# Side-chain swaps in a minibinder against a DUF4148 protein

The target is a DUF4148 domain-containing protein from Oxalobacteraceae.

Target sequence: MATLIAPAFAQNTATPKIDARQERQEMRIEQGVNSGQLTAKETANLDKREAKIESDKMKAEADGKVTRKERVHLNRELDHTSNKIYRKKHNARTAG

Starting binder sequence: NHKKKPPKPLNPLEIKAIIPSIIDLIEAIIEYIEDPSQAAKRLVIRKIRKTVSVYLLFINGDDDEDTEIIRGLLEYLKKANQ

Modelled complex:
């Protein structure tokens, strides 16, 4: 029985690997929020980066296909965000 | 430093970016209603954060306002997830 559990997969027709990377990053951010490793300011900045990637992904998918150049750009954005998530979660700052 | 300017009308390209996030949120909510699980609940929470962030990206460039909106949302979701 197919359920609506997979509505998020409608977005993956052109970029399934990028989608999976983004989802894992969102879970890493969620974990950092729940554990107190990320401040609200850091979380807002990371969430806006994910929204930017989502917007760029939708622009790239507008024609029904994503070029190699667009994939390189999206992966570069994901790389930068991954590094920021790691650094912010391991920045031993006092949470206010 | 209250909101002093109303948001501009969205152009068609901006509407195309926002509508899918709203649809994803609605679908996640329906999925949770039909099959309540922790995974479905976390998905709804992530879609709420995504939708708010997409809206803020297009409507406001004021990082301080965006931070305070996200702070309030995170505190609310933390209480609801207890």
């Amino acid at each position: 029985m197919a359920t609506l559990i997979a509505p998020a997969f409608a977005q993956n027709t052109a970029t399934p690997k990028i989608d999976a990377r983004q989802e894992r990053q969102e879970m890493r951010i969620e974990q950092g929020v729940n554990s107190g490793q990320l401040t609200a300011k850091e979380t807002a900045n990371l969430d806006k980066r994910e929204a930017k990637i989502e917007s760029d992904k939708m622009k790239a998918e507008a024609d029904g296909k994503v070029t190699r150049k667009e994939r390189v750009h999206l992966n570069r954005e994901l790389d930068h965000t991954s590094n920021k998530i790691y650094r912010k979660k391991h920045n031993a700052r006092t949470a206010g | 430093n209250h909101k002093k300017k109303p948001p501009k009308p969205l152009n068609p390209l901006e509407i195309k970016a926002i509508i899918p996030s709203i649809i994803d949120l609605i679908e996640a909510i329906i999925e949770y209603i039909e099959d309540p699980s922790q995974a479905a609940k976390r998905l709804v929470i992530r879609k709420i954060r995504k939708t708010v962030s997409v809206y803020l990206l297009f409507i406001n460039g004021d990082d301080d306002e965006d931070t305070e909106i996200i702070r309030g949302l995170l505190e609310y979701l933390k209480k609801a997830n207890q």

All structures and effects on binding described here are computed predictions, not measurements.

## D63W

The first mutant puts tryptophan in a binder loop, replacing D63, which forms a salt bridge with target K48. The swap is expected to reduce affinity. The mutant cannot be placed on the target with confidence, so its contacts are unknown, although a bulky ring may be hard to fit in this loop. The starting design remains the parent, against which the next mutant is judged.

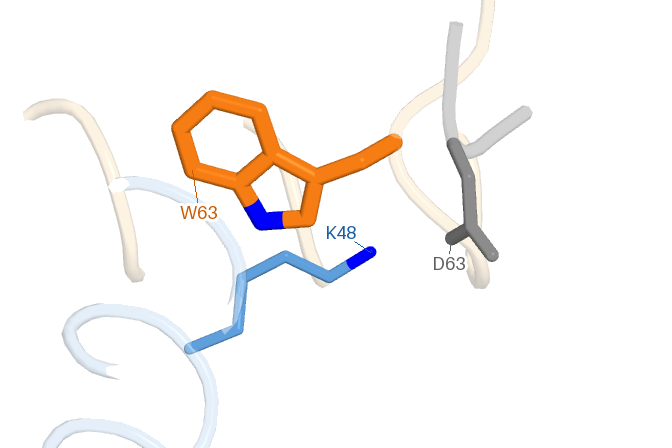
D63W is laid onto the parent's pose near target K48, with the old side chain gray, the new one orange and the target residue blue. Here and below, any dashes link polar atoms that lie close in one sampled model; only those that persist from model to model count as bonds in the text.

## R71A

R71, in the binder's third helix, rests against target A40. With alanine here, the mutant is expected to be a much stronger binder, and it becomes the parent.

A71 touches target A40 and K41, and the pose shifts. Binder V54 meets target E54, binder T67 hydrogen-bonds to target N45, and binder D63 makes a backbone hydrogen bond to target K48, which loses its salt bridge with binder D66. Removing a positive charge near target K41 may let the helix settle more comfortably.

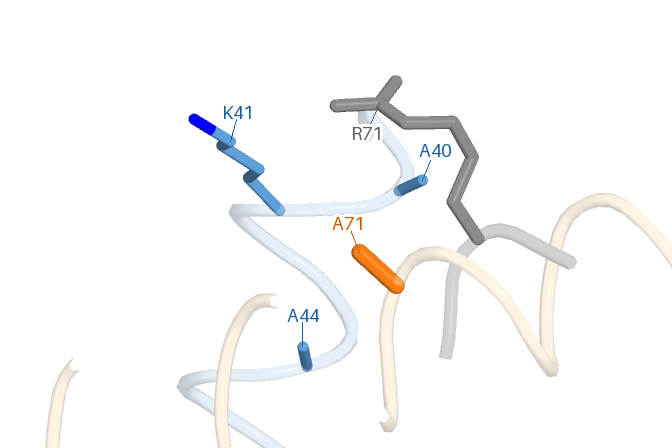
R71A is shown with target A40, K41 and A44.

## R46K

In the binder's second helix, R46 lies against target E26 and forms a salt bridge with E30. Lysine keeps the charge, but is expected to reduce affinity, so arginine stays.

K46 touches target E30 without the salt bridge, while binder R42 and V54 lose contact with target E30 and E54, respectively. Arginine's broad, hydrogen-bonding tip probably spans this acidic patch better than lysine's compact amine.

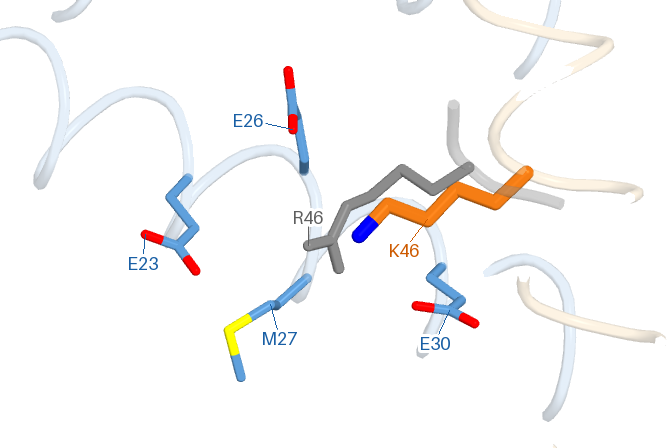
R46K is shown with target E23, E26, M27 and E30.

## R42N

Binder R42, a helical turn away, leans on target E30. Swapping it for asparagine makes the design more likely to bind, by the model, and the swap is carried forward. N42 keeps the contact and adds a hydrogen bond to that glutamate. A short, well-placed amide appears to be worth more than a positive charge that forms no salt bridge.

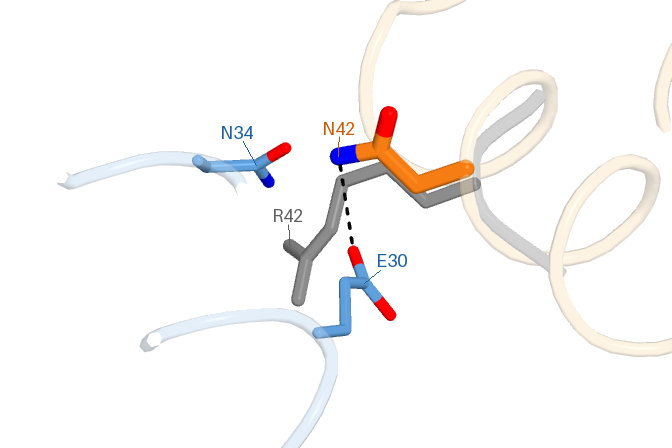
R42N appears beside target E30 and N34.

## L74V

L74, in the binder's third helix, touches target A40, T43 and A44. Valine is expected to enhance affinity, and it joins the parent.

V74 retains target A40 and T43 but not A44, and binder T67 loses its hydrogen bond to target N45. These losses do not explain the gain, though a shorter nonpolar side chain may fit more easily against such small residues.

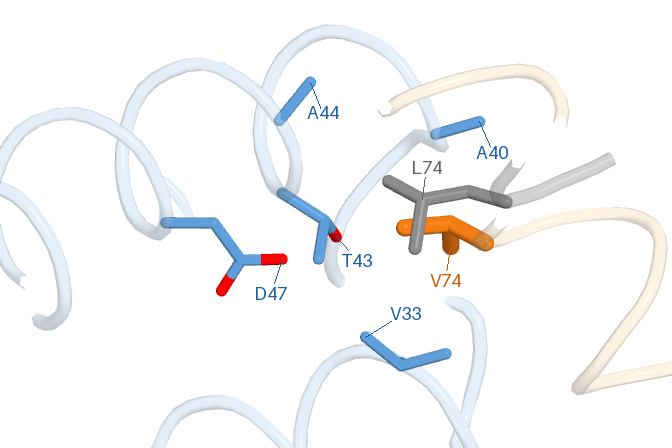
L74V is shown with target V33, A40, T43, A44 and D47.

## V74Q

Glutamine now replaces binder V74, which sits against target A40 and T43. This mutant is expected to be a far weaker binder, and valine is retained.

Q74 touches only target T43, and the salt bridge from binder D62 to target K48 disappears. The methyl groups on this part of the target probably make a poor setting for a longer, polar side chain that needs hydrogen-bond partners.

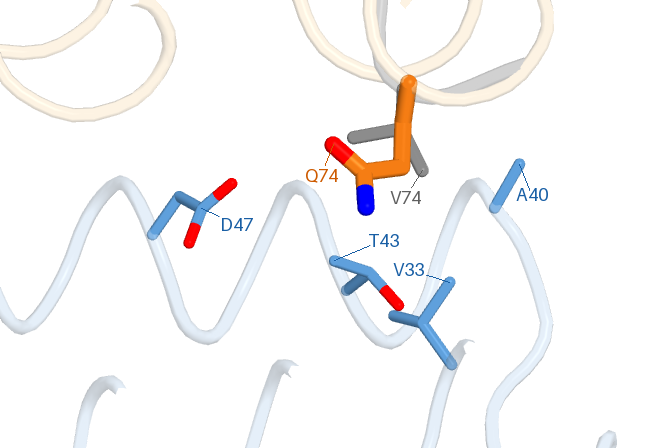
V74Q is shown with target V33, A40, T43 and D47.

## I23K

I23, in the binder's first helix, has no consistent contact with the target. A lysine here is expected to leave affinity about the same, and the parent stands. K23 finds no lasting partner either, which suggests that the position lies outside the interface.

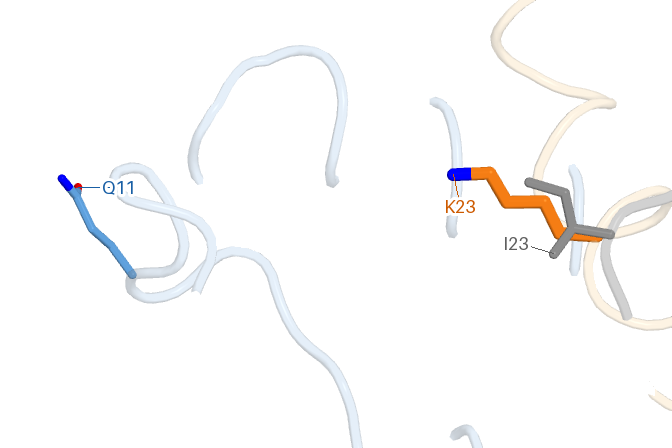
I23K is drawn with target Q11.

## D24Y+R49Y

This mutant places tyrosines at binder D24, which has no stable target contact in the parent, and binder R49, which lies against target D47 and forms a salt bridge with it. The pair is expected to reduce affinity sharply, and neither swap is kept.

Y24 reaches target P7, while Y49 touches target D47 but cannot pair with its charge. Elsewhere, binder L13 meets target A62, and binder K47 and K50 engage target E26, the former through a salt bridge. Losing the charge pair at target D47 is a plausible cause of the drop, but the effects of the two swaps cannot be separated.

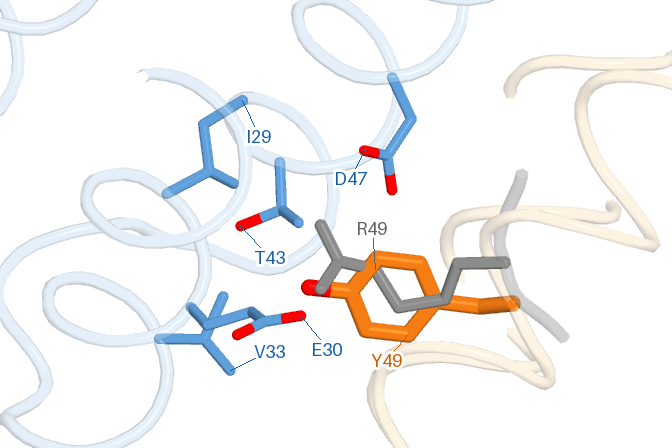
R49Y is shown with target I29, E30, V33, T43 and D47.

## I23R

Binder I23, still without a regular target partner, is swapped for arginine. By the model, the mutant is about as likely to bind as the parent, which keeps isoleucine. Like lysine, arginine makes no persistent contact, so extra reach seems to offer little here.

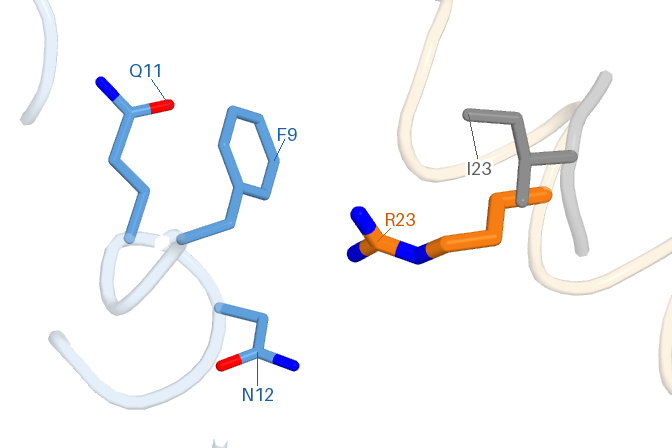
I23R is drawn with target F9, Q11 and N12.

## A17E+N42Y

Binder A17, in the first helix, touches target M58, while binder N42 contacts and hydrogen-bonds to target E30. Changing them to glutamate and tyrosine is expected to give a weaker binder, so both swaps are dropped.

E17 keeps target M58 and adds a hydrogen bond to S55. Y42 lies against target E30 and N34 but lacks asparagine's hydrogen bond, and target K48 trades its salt bridge from binder D62 to D63. The lost bond to target E30 may outweigh the new one, although either swap could be responsible.

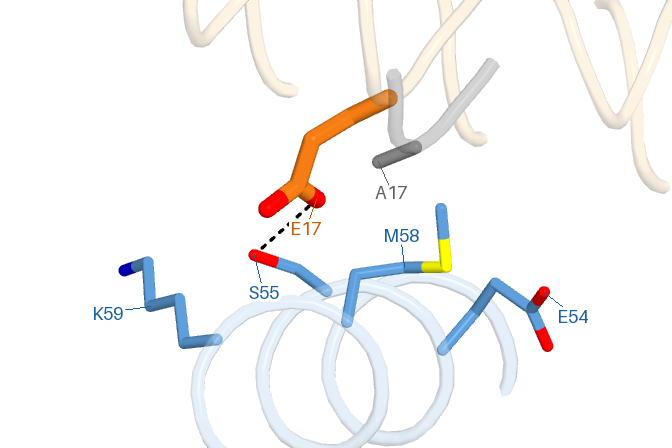
A17E is shown with target E54, S55, M58 and K59.

## S21L+D63S

Leucine replaces binder S21, a first-helix residue with no lasting target contact, and serine replaces binder D63, which has a backbone hydrogen bond to target K48. Together they are expected to enhance affinity, and this mutant becomes the parent.

L21 only grazes target E54, and S63 preserves the backbone bond. Binder L13 and E14 now meet target M58, with L13 also reaching target A62, while binder A71 loses target K41. Closer seating of the first helix may explain the gain, but neither swap can be credited alone.

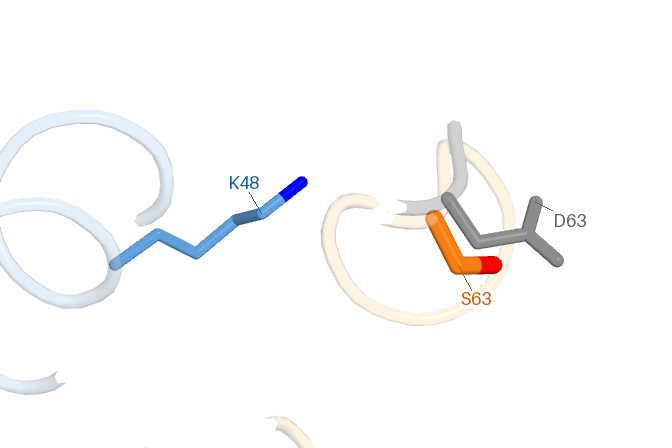
D63S appears beside target K48.

## A80L

A80, near the end of the binder's third helix, does not regularly touch the target. Leucine brings no clear change in expected affinity and is not kept. L80 also stays off the target, and a new hydrogen bond from binder N81 to target N34 apparently adds little.

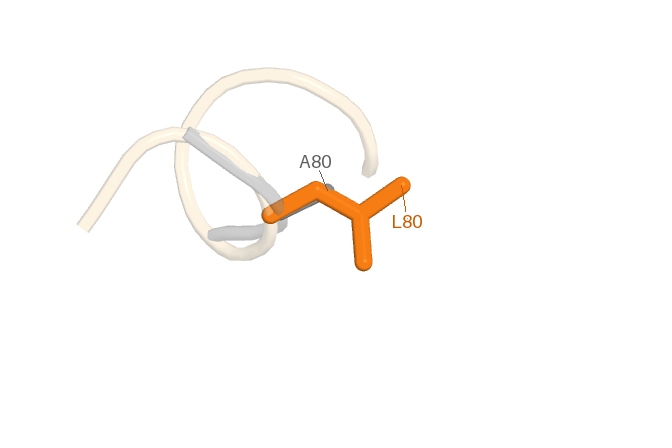
A80L is shown with no target residue close enough to draw.

## A71E

Binder A71, which touches target A40, is swapped for glutamate. The mutant is expected to bind about as well as the parent, so alanine stays.

E71 contacts target A40 and K41, while binder T67 loses that lysine. Since a larger, acidic residue is tolerated, arginine's drawback here may have been its positive charge or its particular length.

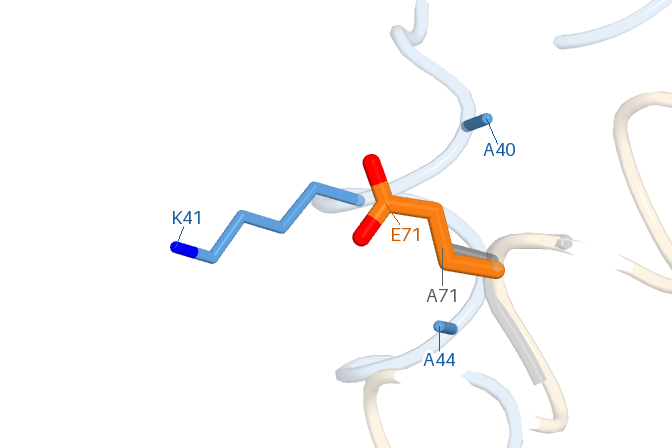
A71E is shown with target A40, K41 and A44.

## S63E

Glutamate returns a negative charge to the binder loop, where S63 makes a backbone hydrogen bond to target K48. Affinity is expected to stay about level, and the parent is unchanged.

E63 keeps that bond and forms a salt bridge with target K48, but binder D62 loses its own bridge to the same lysine. One charge pair seems simply to replace another.

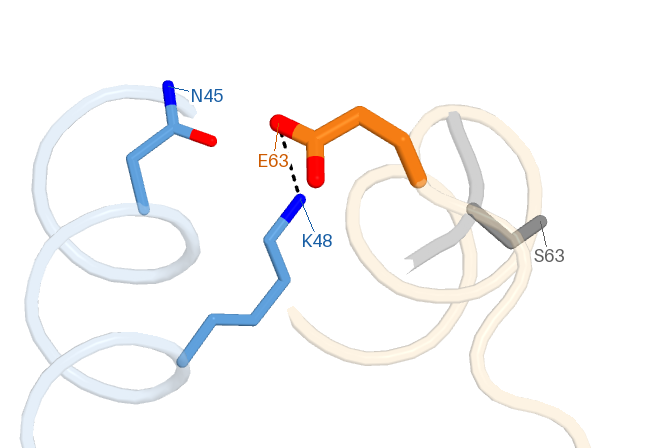
S63E appears beside target N45 and K48.

## S63M

Methionine is next in place of binder S63, with its backbone link to target K48. The model finds this mutant about equally likely to bind, and serine remains.

M63 makes the same hydrogen bond. An interaction through the backbone would explain why serine, glutamate and methionine are interchangeable, while the bulkier, rigid tryptophan may have disturbed the loop in the starting design.

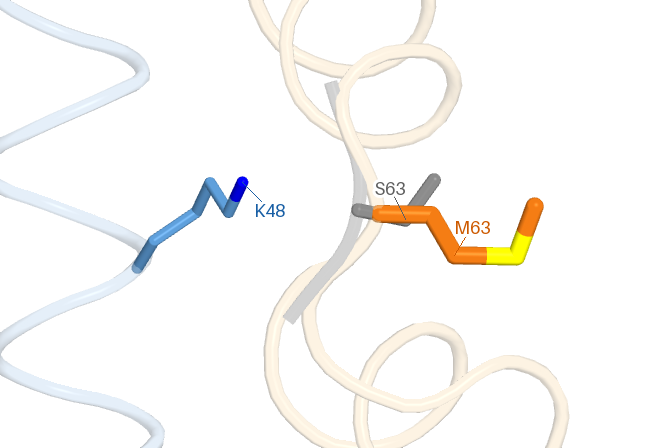
S63M is drawn with target K48.

## R46H

Binder R46 now lies along target E26, M27 and E30, forming a salt bridge with E30. Histidine is expected to have little effect on affinity, and the parent keeps arginine.

H46 touches and hydrogen-bonds to both target E26 and E30. Target E30 loses binder N42 but gains a salt bridge from binder R49, and binder I70 takes over R49's close contact with target D47. Holding both glutamates, which lysine does not do, may matter more at position 46 than positive charge.

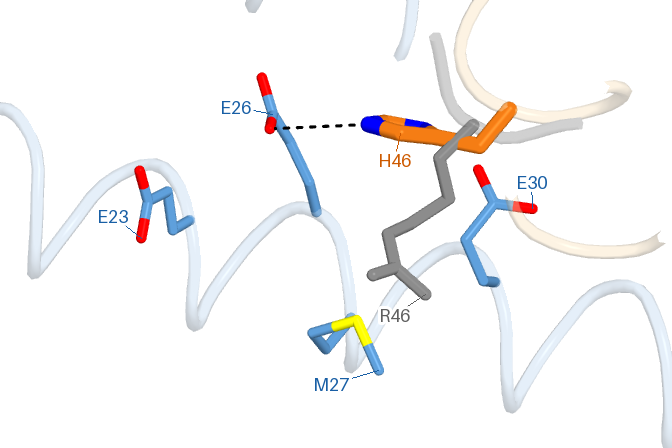
R46H is shown with target E23, E26, M27 and E30.

## R42N+S21L+D63S+R71A+L74V

The best design overall is the parent established by S21L+D63S, which also carries R71A, R42N and L74V. It is expected to be a much stronger binder than the start, and its interface is predicted with confidence.

Final binder sequence: NHKKKPPKPLNPLEIKAIIPLIIDLIEAIIEYIEDPSQAAKNLVIRKIRKTVSVYLLFINGDSDEDTEIIAGLVEYLKKANQ

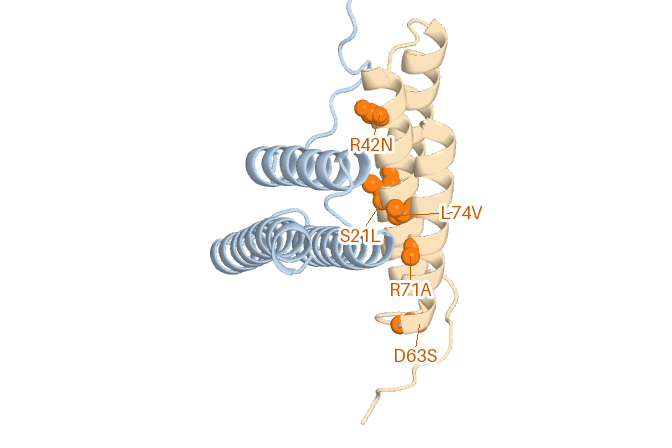
The final complex shows the target in pale blue and the binder in pale orange, with side chains that differ from the start as orange spheres.

## What this target wants from a binder

Along the binder's second helix, the predictions favor hydrogen-bond donors and positive charges facing target E26, E30, D47 and E54. Asparagine suits position 42, arginine or histidine suits 46, and R49 and K50 supply salt bridges. Further along, nonpolar binder V54, L57 and F58 cover the target from A51 to M58, while binder L13, E14 and A17 gather around target M58. The roles of K50 and these further residues rest on modelled contacts, as none is swapped alone.

On the third helix, the predictions favor compact, nonpolar valine at binder position 74, against target A40 and T43, and alanine or glutamate at 71. In the loop, binder D62 pairs with target K48, while binder position 63 holds that lysine through a backbone bond and accepts several side chains. Binder positions 23 and 80 offer no predicted gain from the swaps tried.

The binder residues to avoid, by the model, are arginine at 71 and glutamine at 74 above all, followed by lysine at 46 and tryptophan at 63. Tyrosines at 42 and 49 are also suspect, although each is tested only alongside another swap.